# Fitting a minibinder to a HEPN domain surface

The surface covered by this binder is a mostly helical patch on a SAV-6107-like HEPN domain-containing protein from Nocardioidaceae. It offers a tryptophan, several positively charged arginines, a leucine, and a polar edge that runs into a loop.

Target sequence: MDPTREIVALTAALRALEAAIAPPRPGSSLGNWRWSVRQRLGGVREAVVNGAPAGSSDTPSAHTALRERGALLTRASDLADGVLDRADIEDVRTDLRRLMADASRYVRLLQDVAAESRAATAAG

Starting minibinder, 84 residues: MSELEKALEAAVDGDEEDNDRFFEKLNQAFDDAKTGKEKRERKEAFRALFRLSKTNPALRAMAIFLARVNKKARKLYKKLKKAD

Modelled complex:
């Protein structure tokens, strides 16, 4: 998988999730909020899953990205269940913001991996 | 054509926003329908959703999610699964 495609897809998914986690509007049910958030969280997970597994290069950035990818997928799955079940939506929103911060860091790691790959190709 | 049916048709070929709009209307109907007409429209819309969910992944996710969060939807979902 081309990391550029994963970077674009994940960035778009994160923007959609950020918009969705806003507090439920007056007159909108909690169930509608849970649906919207769960779908966008699923989009984030899908973008990461469809990205290439590590193995395109053997660099520190690539090793770090592999670990972060695994942690993100685990946390996204746990939060998808929490979005459905947890009564305290402010705790869920806090955990989602933390996930989004970690996913943004993962995007930056993918950019570093891509830049390192381009630099290695140019050198050799 | 009912407002639920219009929203479903928009969701069939629509984006996530169209899907959210249909979900909101159908979920509200499961919470709020009072008249026989409203209950029939809700039932008909959910049956159509269930039928379309067999070939449409987004609508399948919606039917399953609604059945998990709403008791009335869950009862209807289970009835439709048995008849399927």
């Amino acid at each position: 998988m081309d990391p550029t495609r994963e970077i674009v897809a994940l960035t778009a998914a994160l923007r959609a999730l950020e918009a969705a986690i806003a507090p439920p509007r007056p007159g909108s049910s909690l169930g509608n909020w849970r649906w919207s958030v769960r779908q966008r969280l699923g989009g984030v997970r899908e973008a990461v899953v469809n990205g290439a597994p590590a193995g395109s290069s053997d660099t520190p950035s690539a090793h770090t990205a592999l670990r972060e990818r695994g942690a993100l997928l685990t946390r996204a799955s746990d939060l998808a269940d929490g979005v459905l079940d947890r009564a305290d939506i402010e705790d869920v929103r806090t955990d989602l913001r933390r996930l989004m911060a970690d996913a943004s860091r993962y995007v930056r790691l993918l950019q570093d991996v891509a830049a390192e790959s381009r630099a290695a190709t140019a050198a050799g | 054509m009912s407002e639920l049916e219009k929203a479903l048709e928009a969701a069939v070929d629509g984006d996530e926003e169209d899907n959210d709009r249909f979900f909101e209307k159908l979920n509200q109907a499961f919470d709020d329908a009072k008249t026989g007409k409203e209950k029939r429209e809700r039932k008909e819309a959910f049956r159509a959703l269930f039928r379309l969910s067999k070939t449409n992944p987004a609508l399948r996710a919606m039917a399953i999610f609604l059945a998990r969060v709403n008791k009335k939807a869950r009862k209807l979902y289970k009835k439709l699964k048995k008849a399927d």

The binder meets this patch with its helices 2 and 4. All structures and binding effects here are computed predictions, and experiments could tell a different story. Each variant is made from, and compared with, the best design so far, called the working design.

## 1. F65L

Q: What does F65L do in binder helix 4?

A: It ranks worse. The binder's F65 lies against target R34, W35, R38 and L84, and the smaller leucine probably cannot span that surface. The variant has no reliable modelled pose to confirm this.

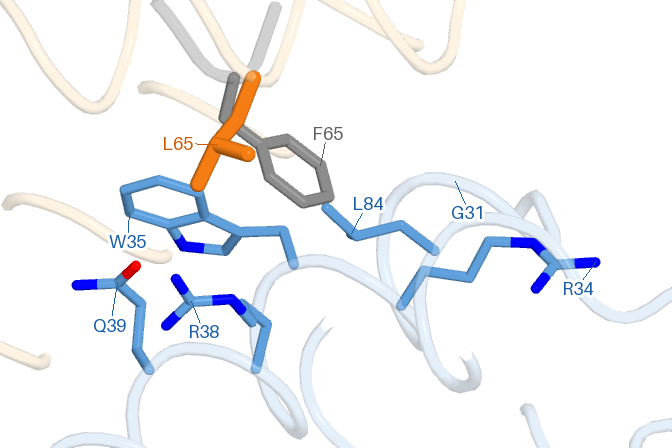
F65L beside target G31, R34, W35, R38, Q39 and L84, with the old side chain gray, the new one orange and target residues blue. Only one of the repeated predictions is pictured each time, with dashes for its possible hydrogen bonds; the description keeps to bonds found in a majority of the models.

## 2. N27T

Q: How does N27T fare in helix 2?

A: Predicted affinity is lower. N27 hydrogen-bonds to target S29 and N32 at the polar edge. The new placement is uncertain, but threonine may be too short to bridge them.

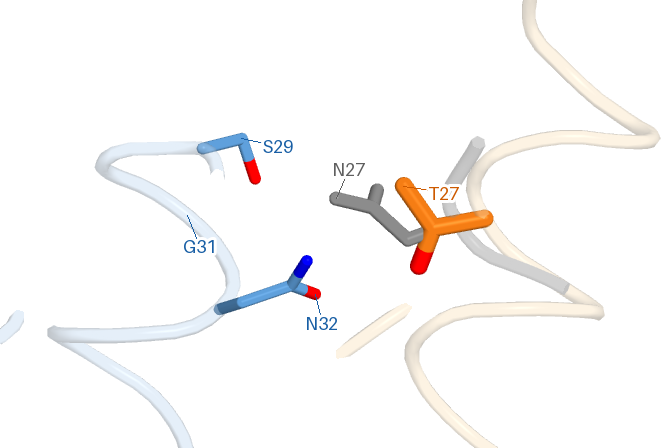
N27T near target S29, G31 and N32.

## 3. A61D

Q: What happens when A61D adds a negative charge to helix 4?

A: The variant ranks far better and becomes the working design. Alanine only grazes target W35 and Q39, whereas aspartate forms a salt bridge with target R38, the likely source of the gain. Elsewhere, binder V69 settles against target G31, and binder F23 loses contact with target N32.

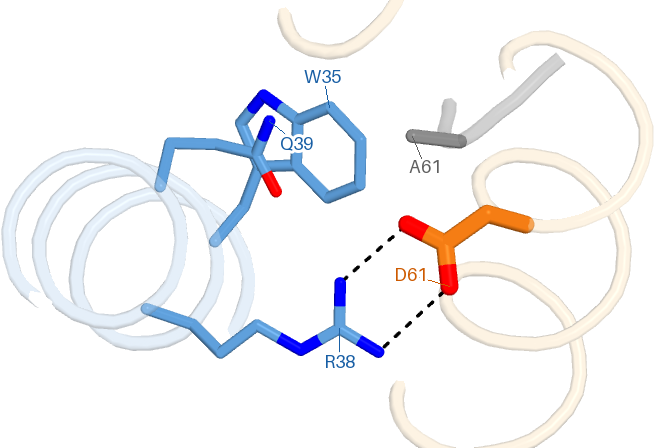
A61D with target W35, R38 and Q39.

## 4. R42A

Q: Does removing a charge from helix 3 with R42A matter?

A: The mutation is predicted to be neutral and is not kept. Neither side chain makes lasting contact with the target.

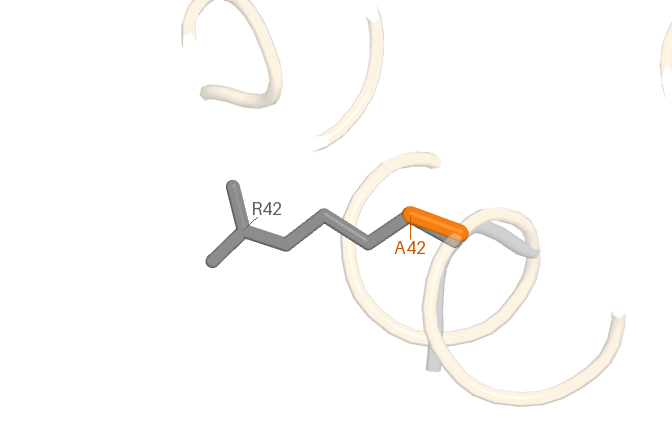
R42A, with no target residue near enough to draw.

## 5. F23L

Q: Can leucine stand in for a ring on helix 2, as in F23L?

A: Predicted affinity is much lower. F23 rests against target W35, and the variant cannot be placed with confidence. Leucine is still hydrophobic, so the flat aromatic shape seems to matter.

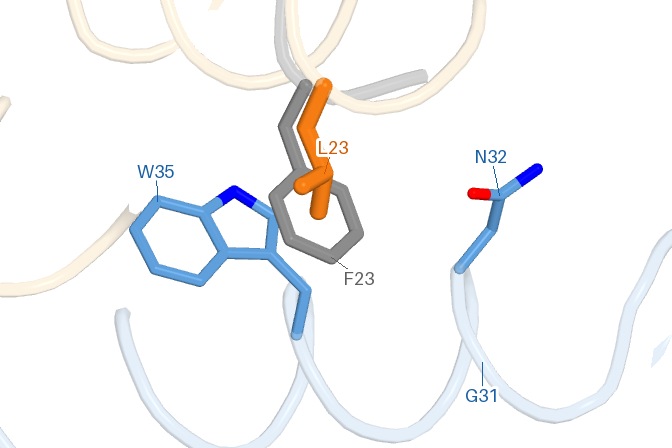
F23L beside target G31, N32 and W35.

## 6. E24L+M62Y

Q: What comes of changing both contact helices with E24L+M62Y?

A: The pair ranks far worse. In the working design, E24 touches target N32 and M62 touches target W35. Tyrosine might crowd the tryptophan, but the new geometry is unresolved and neither mutation can be singled out.

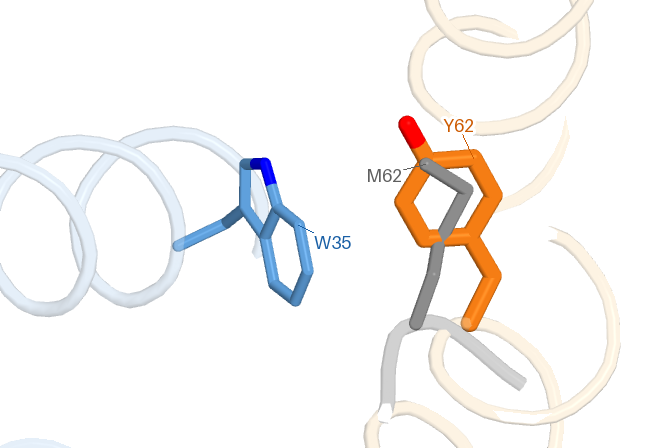
M62Y next to target W35.

## 7. F23N+Q28G

Q: How does helix 2 take F23N+Q28G?

A: The combination is predicted to be strongly deleterious, and no dependable pose emerges. It removes the ring that meets target W35. Q28 has no stable target contact, though glycine there could add to the damage by loosening the helix.

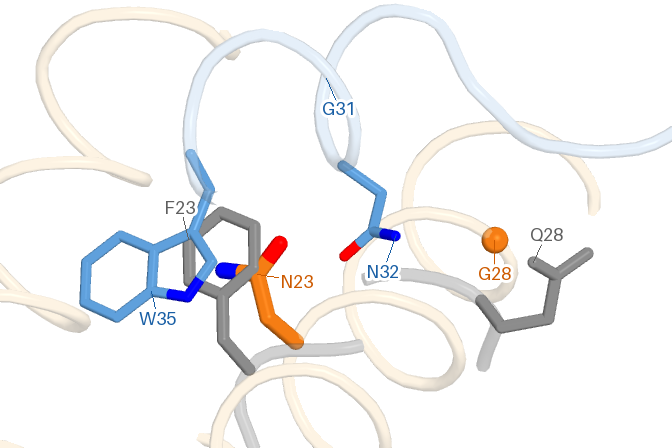
F23N+Q28G near target G31, N32 and W35.

## 8. F65R

Q: What if F65R swaps a helix 4 ring for a positive charge?

A: It ranks far worse. The modelled binding mode is unclear, but arginine plausibly gives up the ring's packing on target W35 and L84 while repelling target R34 and R38.

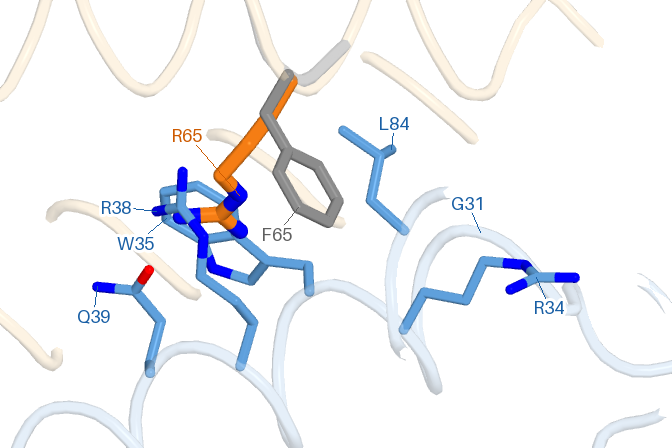
F65R laid onto the earlier design's pose, with target G31, R34, W35, R38, Q39 and L84.

## 9. D20Y

Q: What is the effect of D20Y in helix 2?

A: Predicted affinity is far lower. D20 hydrogen-bonds to target W35 and forms a salt bridge with target R40, while tyrosine instead leans on target N32 and S36. Target W35 gains a hydrogen bond with binder N19 and packing from binder D61, apparently too little to replace the acid's interactions.

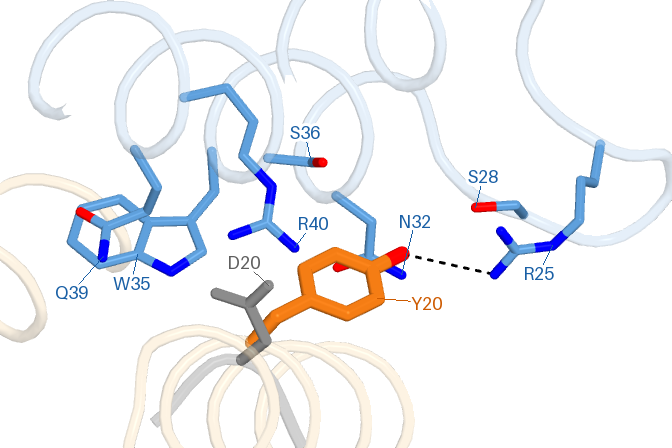
D20Y among target R25, S28, N32, W35, S36, Q39 and R40.

## 10. E16Q

Q: What follows when E16Q turns a helix 2 acid into an amide?

A: Predicted affinity is higher, and the mutation is carried forward. Although E16 pairs with target R40 in the starting design, by now it only brushes target Q39 and R40. Glutamine packs against Q39 and hydrogen-bonds to it, suggesting that a well-placed amide is worth more than a loosely engaged charge.

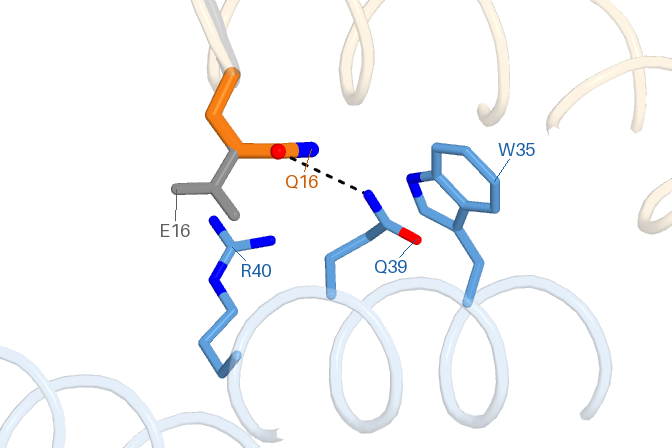
E16Q with target W35, Q39 and R40.

## 11. F23Y

Q: How does the added hydroxyl of F23Y affect the design?

A: The variant ranks far worse. Tyrosine still meets target W35 and adds a hydrogen bond to the backbone of target G31, but binder V69 loses its contact with G31. The hydroxyl may disturb a close fit, costing more than its bond returns.

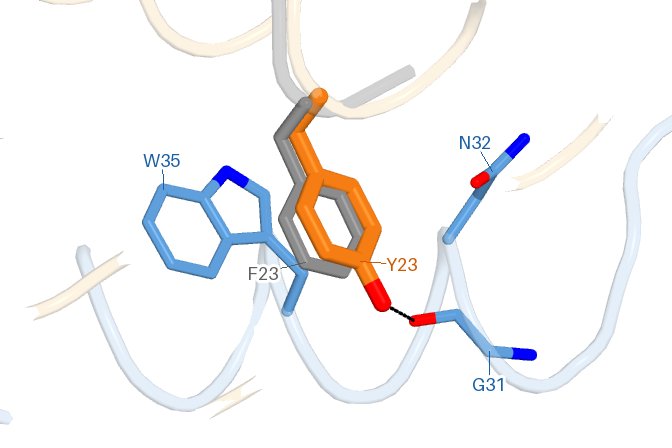
F23Y beside target G31, N32 and W35.

## 12. F23I

Q: What about a branched side chain here, with F23I?

A: It is predicted to be strongly deleterious. No trustworthy arrangement is found, but isoleucine presumably lacks the flat face that F23 presents to target W35.

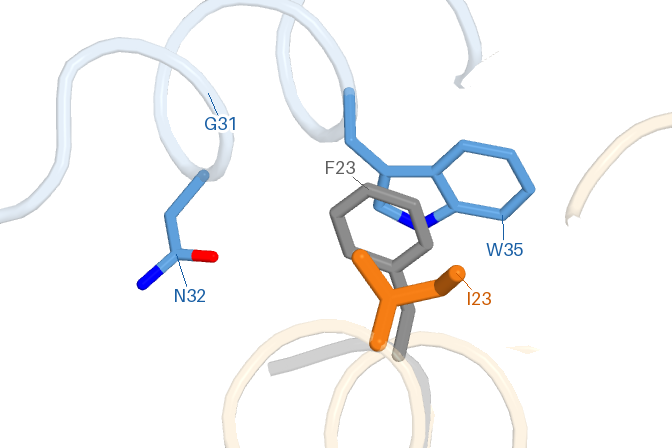
F23I near target G31, N32 and W35.

## 13. Q28N+K43R

Q: How do the conservative swaps Q28N+K43R fare?

A: They rank better, and both join the working design. On helix 2, Q28 hardly reaches target N32, whereas N28 hydrogen-bonds to it. Position 43, on helix 3, has no steady target contact before or after. The new bond is a plausible explanation, but neither mutation is tested alone.

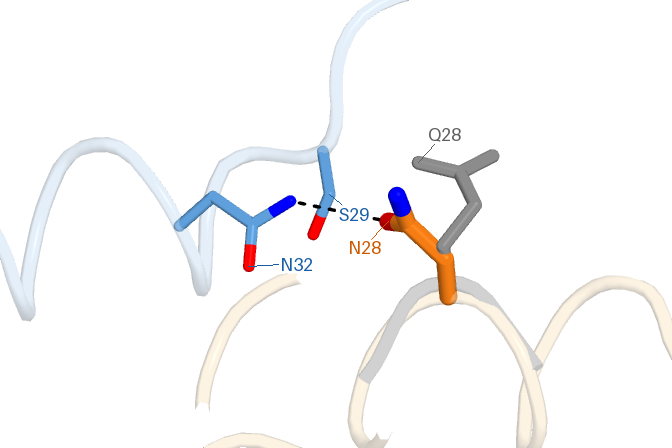
Q28N with target S29 and N32.

## 14. M62L+F65W

Q: What does reshaping helix 4 with M62L+F65W do?

A: Predicted affinity is much lower. L62 touches target W35 as methionine does, and W65 keeps target W35, R38 and L84 but loses R34. That modest change does not clearly explain so large a drop, and either mutation could be responsible.

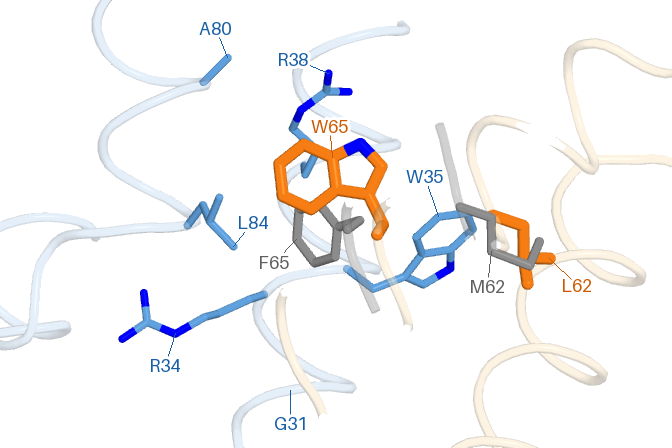
M62L+F65W among target G31, R34, W35, R38, A80 and L84.

## 15. N27G+A67V

Q: Where does N27G+A67V rank?

A: It ranks far worse. Glycine gives up N27's hydrogen bonds to target S29 and N32, while position 67 on helix 4 makes no lasting contact either way. Binder D31 now touches and hydrogen-bonds to S29, and binder E24 trades its packing on N32 for a backbone hydrogen bond. These seem poor substitutes, although A67V may share the blame.

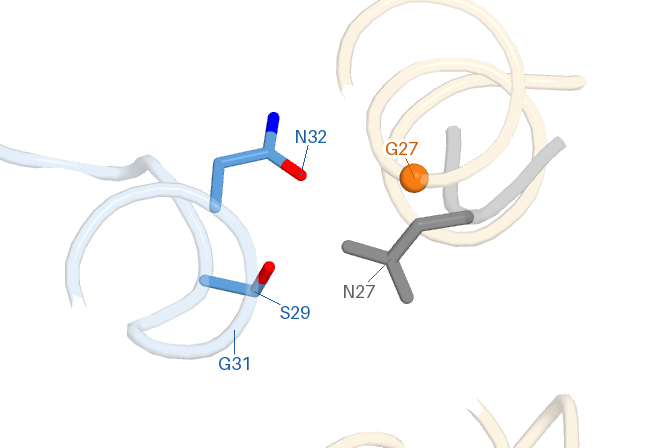
N27G near target S29, G31 and N32.

## 16. F23S

Q: What happens with the small polar side chain of F23S?

A: Predicted affinity is far lower. The binder's position becomes uncertain, and serine probably leaves bare the part of target W35 that F23 covers.

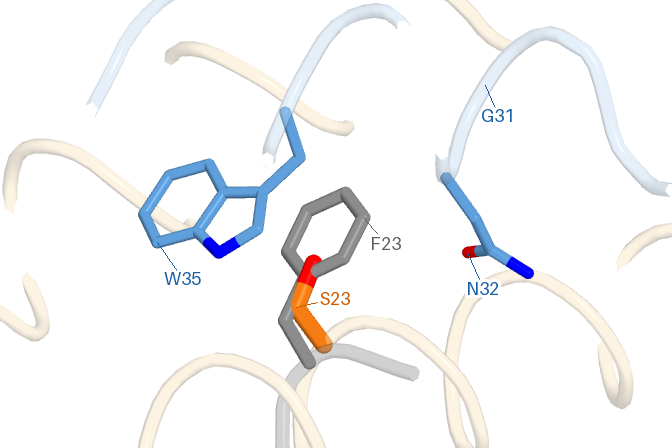
F23S beside target G31, N32 and W35.

## 17. F23L+N28S

Q: How does F23L+N28S compare with the working design?

A: It ranks far worse. The mutations replace the ring against target W35 and an amide bonded to target N32, and no convincing pose results. F23L alone ranks far worse on an earlier design, so it may be enough to explain this.

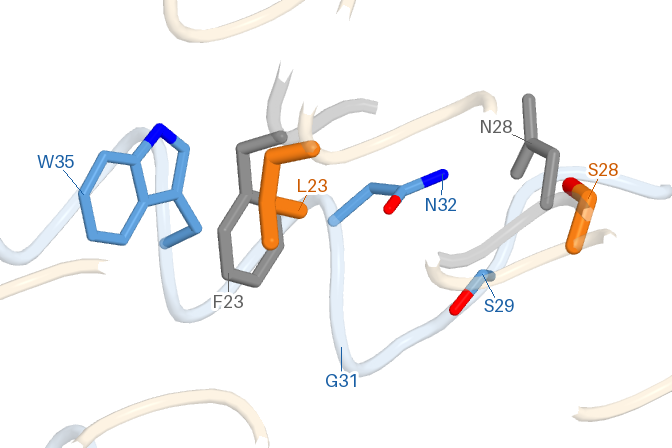
F23L+N28S with target S29, G31, N32 and W35.

## 18. V69T

Q: What does V69T, similar in shape but more polar, do in helix 4?

A: It is predicted to be deleterious. Valine sits against target G31, whereas threonine contacts target L84 instead. A nonpolar group may better suit the backbone that glycine leaves exposed.

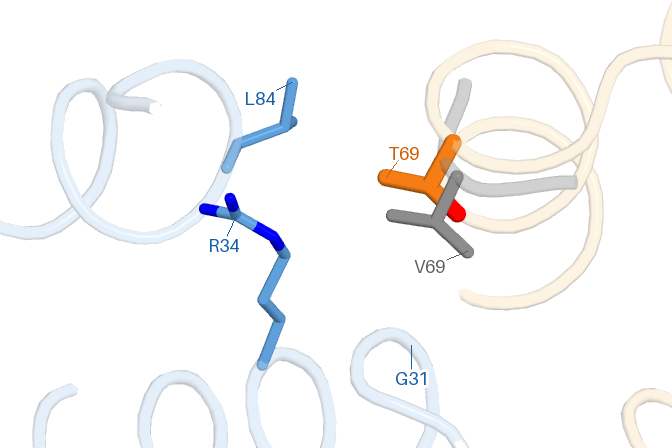
V69T near target G31, R34 and L84.

## 19. N28D

Q: Does turning an amide into an acid with N28D change anything?

A: Predicted affinity is about the same, so N28 stays. Both side chains hydrogen-bond to target N32, suggesting that charge matters little here.

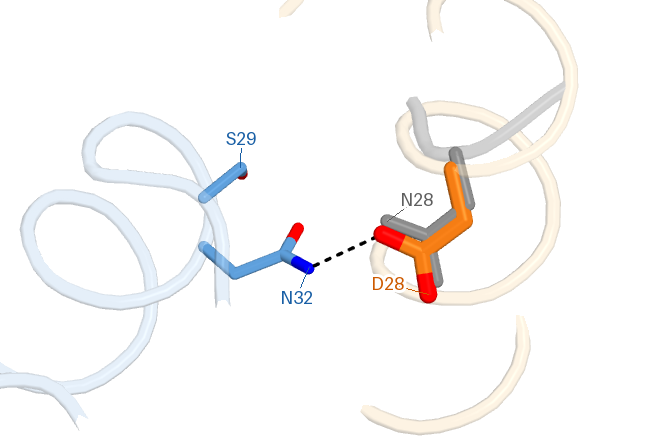
N28D with target S29 and N32.

## The final design and what this target wants

The best design is variant 13, which carries E16Q+Q28N+K43R+A61D. It ranks far better than the start, and its interface is predicted with confidence.

Final sequence: MSELEKALEAAVDGDQEDNDRFFEKLNNAFDDAKTGKEKRERREAFRALFRLSKTNPALRDMAIFLARVNKKARKLYKKLKKAD

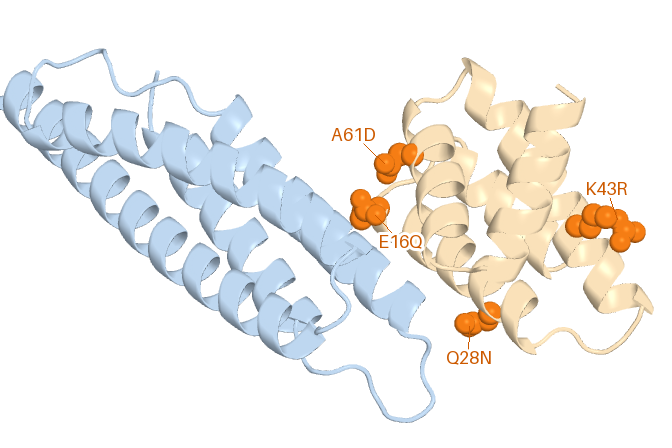
The final complex, with the target pale blue, the binder pale orange and the side chains that differ from the start as orange spheres.

The predictions favor a closely fitted hydrophobic group around target W35, made of binder F23, M62 and F65. Phenylalanine outranks every replacement tried at 23 and 65, and even tyrosine ranks far worse at 23. M62 changes only alongside other mutations, so its tolerance is less clear. Nearby, nonpolar V69 covers target G31, and R68 rests on target L84.

Around that center, the predictions favor acids at binder positions 20 and 61, paired with target R40 and R38. They also favor glutamine at 16 for target Q39 and asparagine at 27 for target S29 and N32. Target N32 also takes packing from binder E24 and a hydrogen bond from either asparagine or aspartate at 28.

The changes to avoid, by these predictions, are reshaping either phenylalanine, putting a positive charge at 65 among the target's arginines, trading the acid at 20 for a bulky ring, shortening the side chain at 27 and making 69 polar.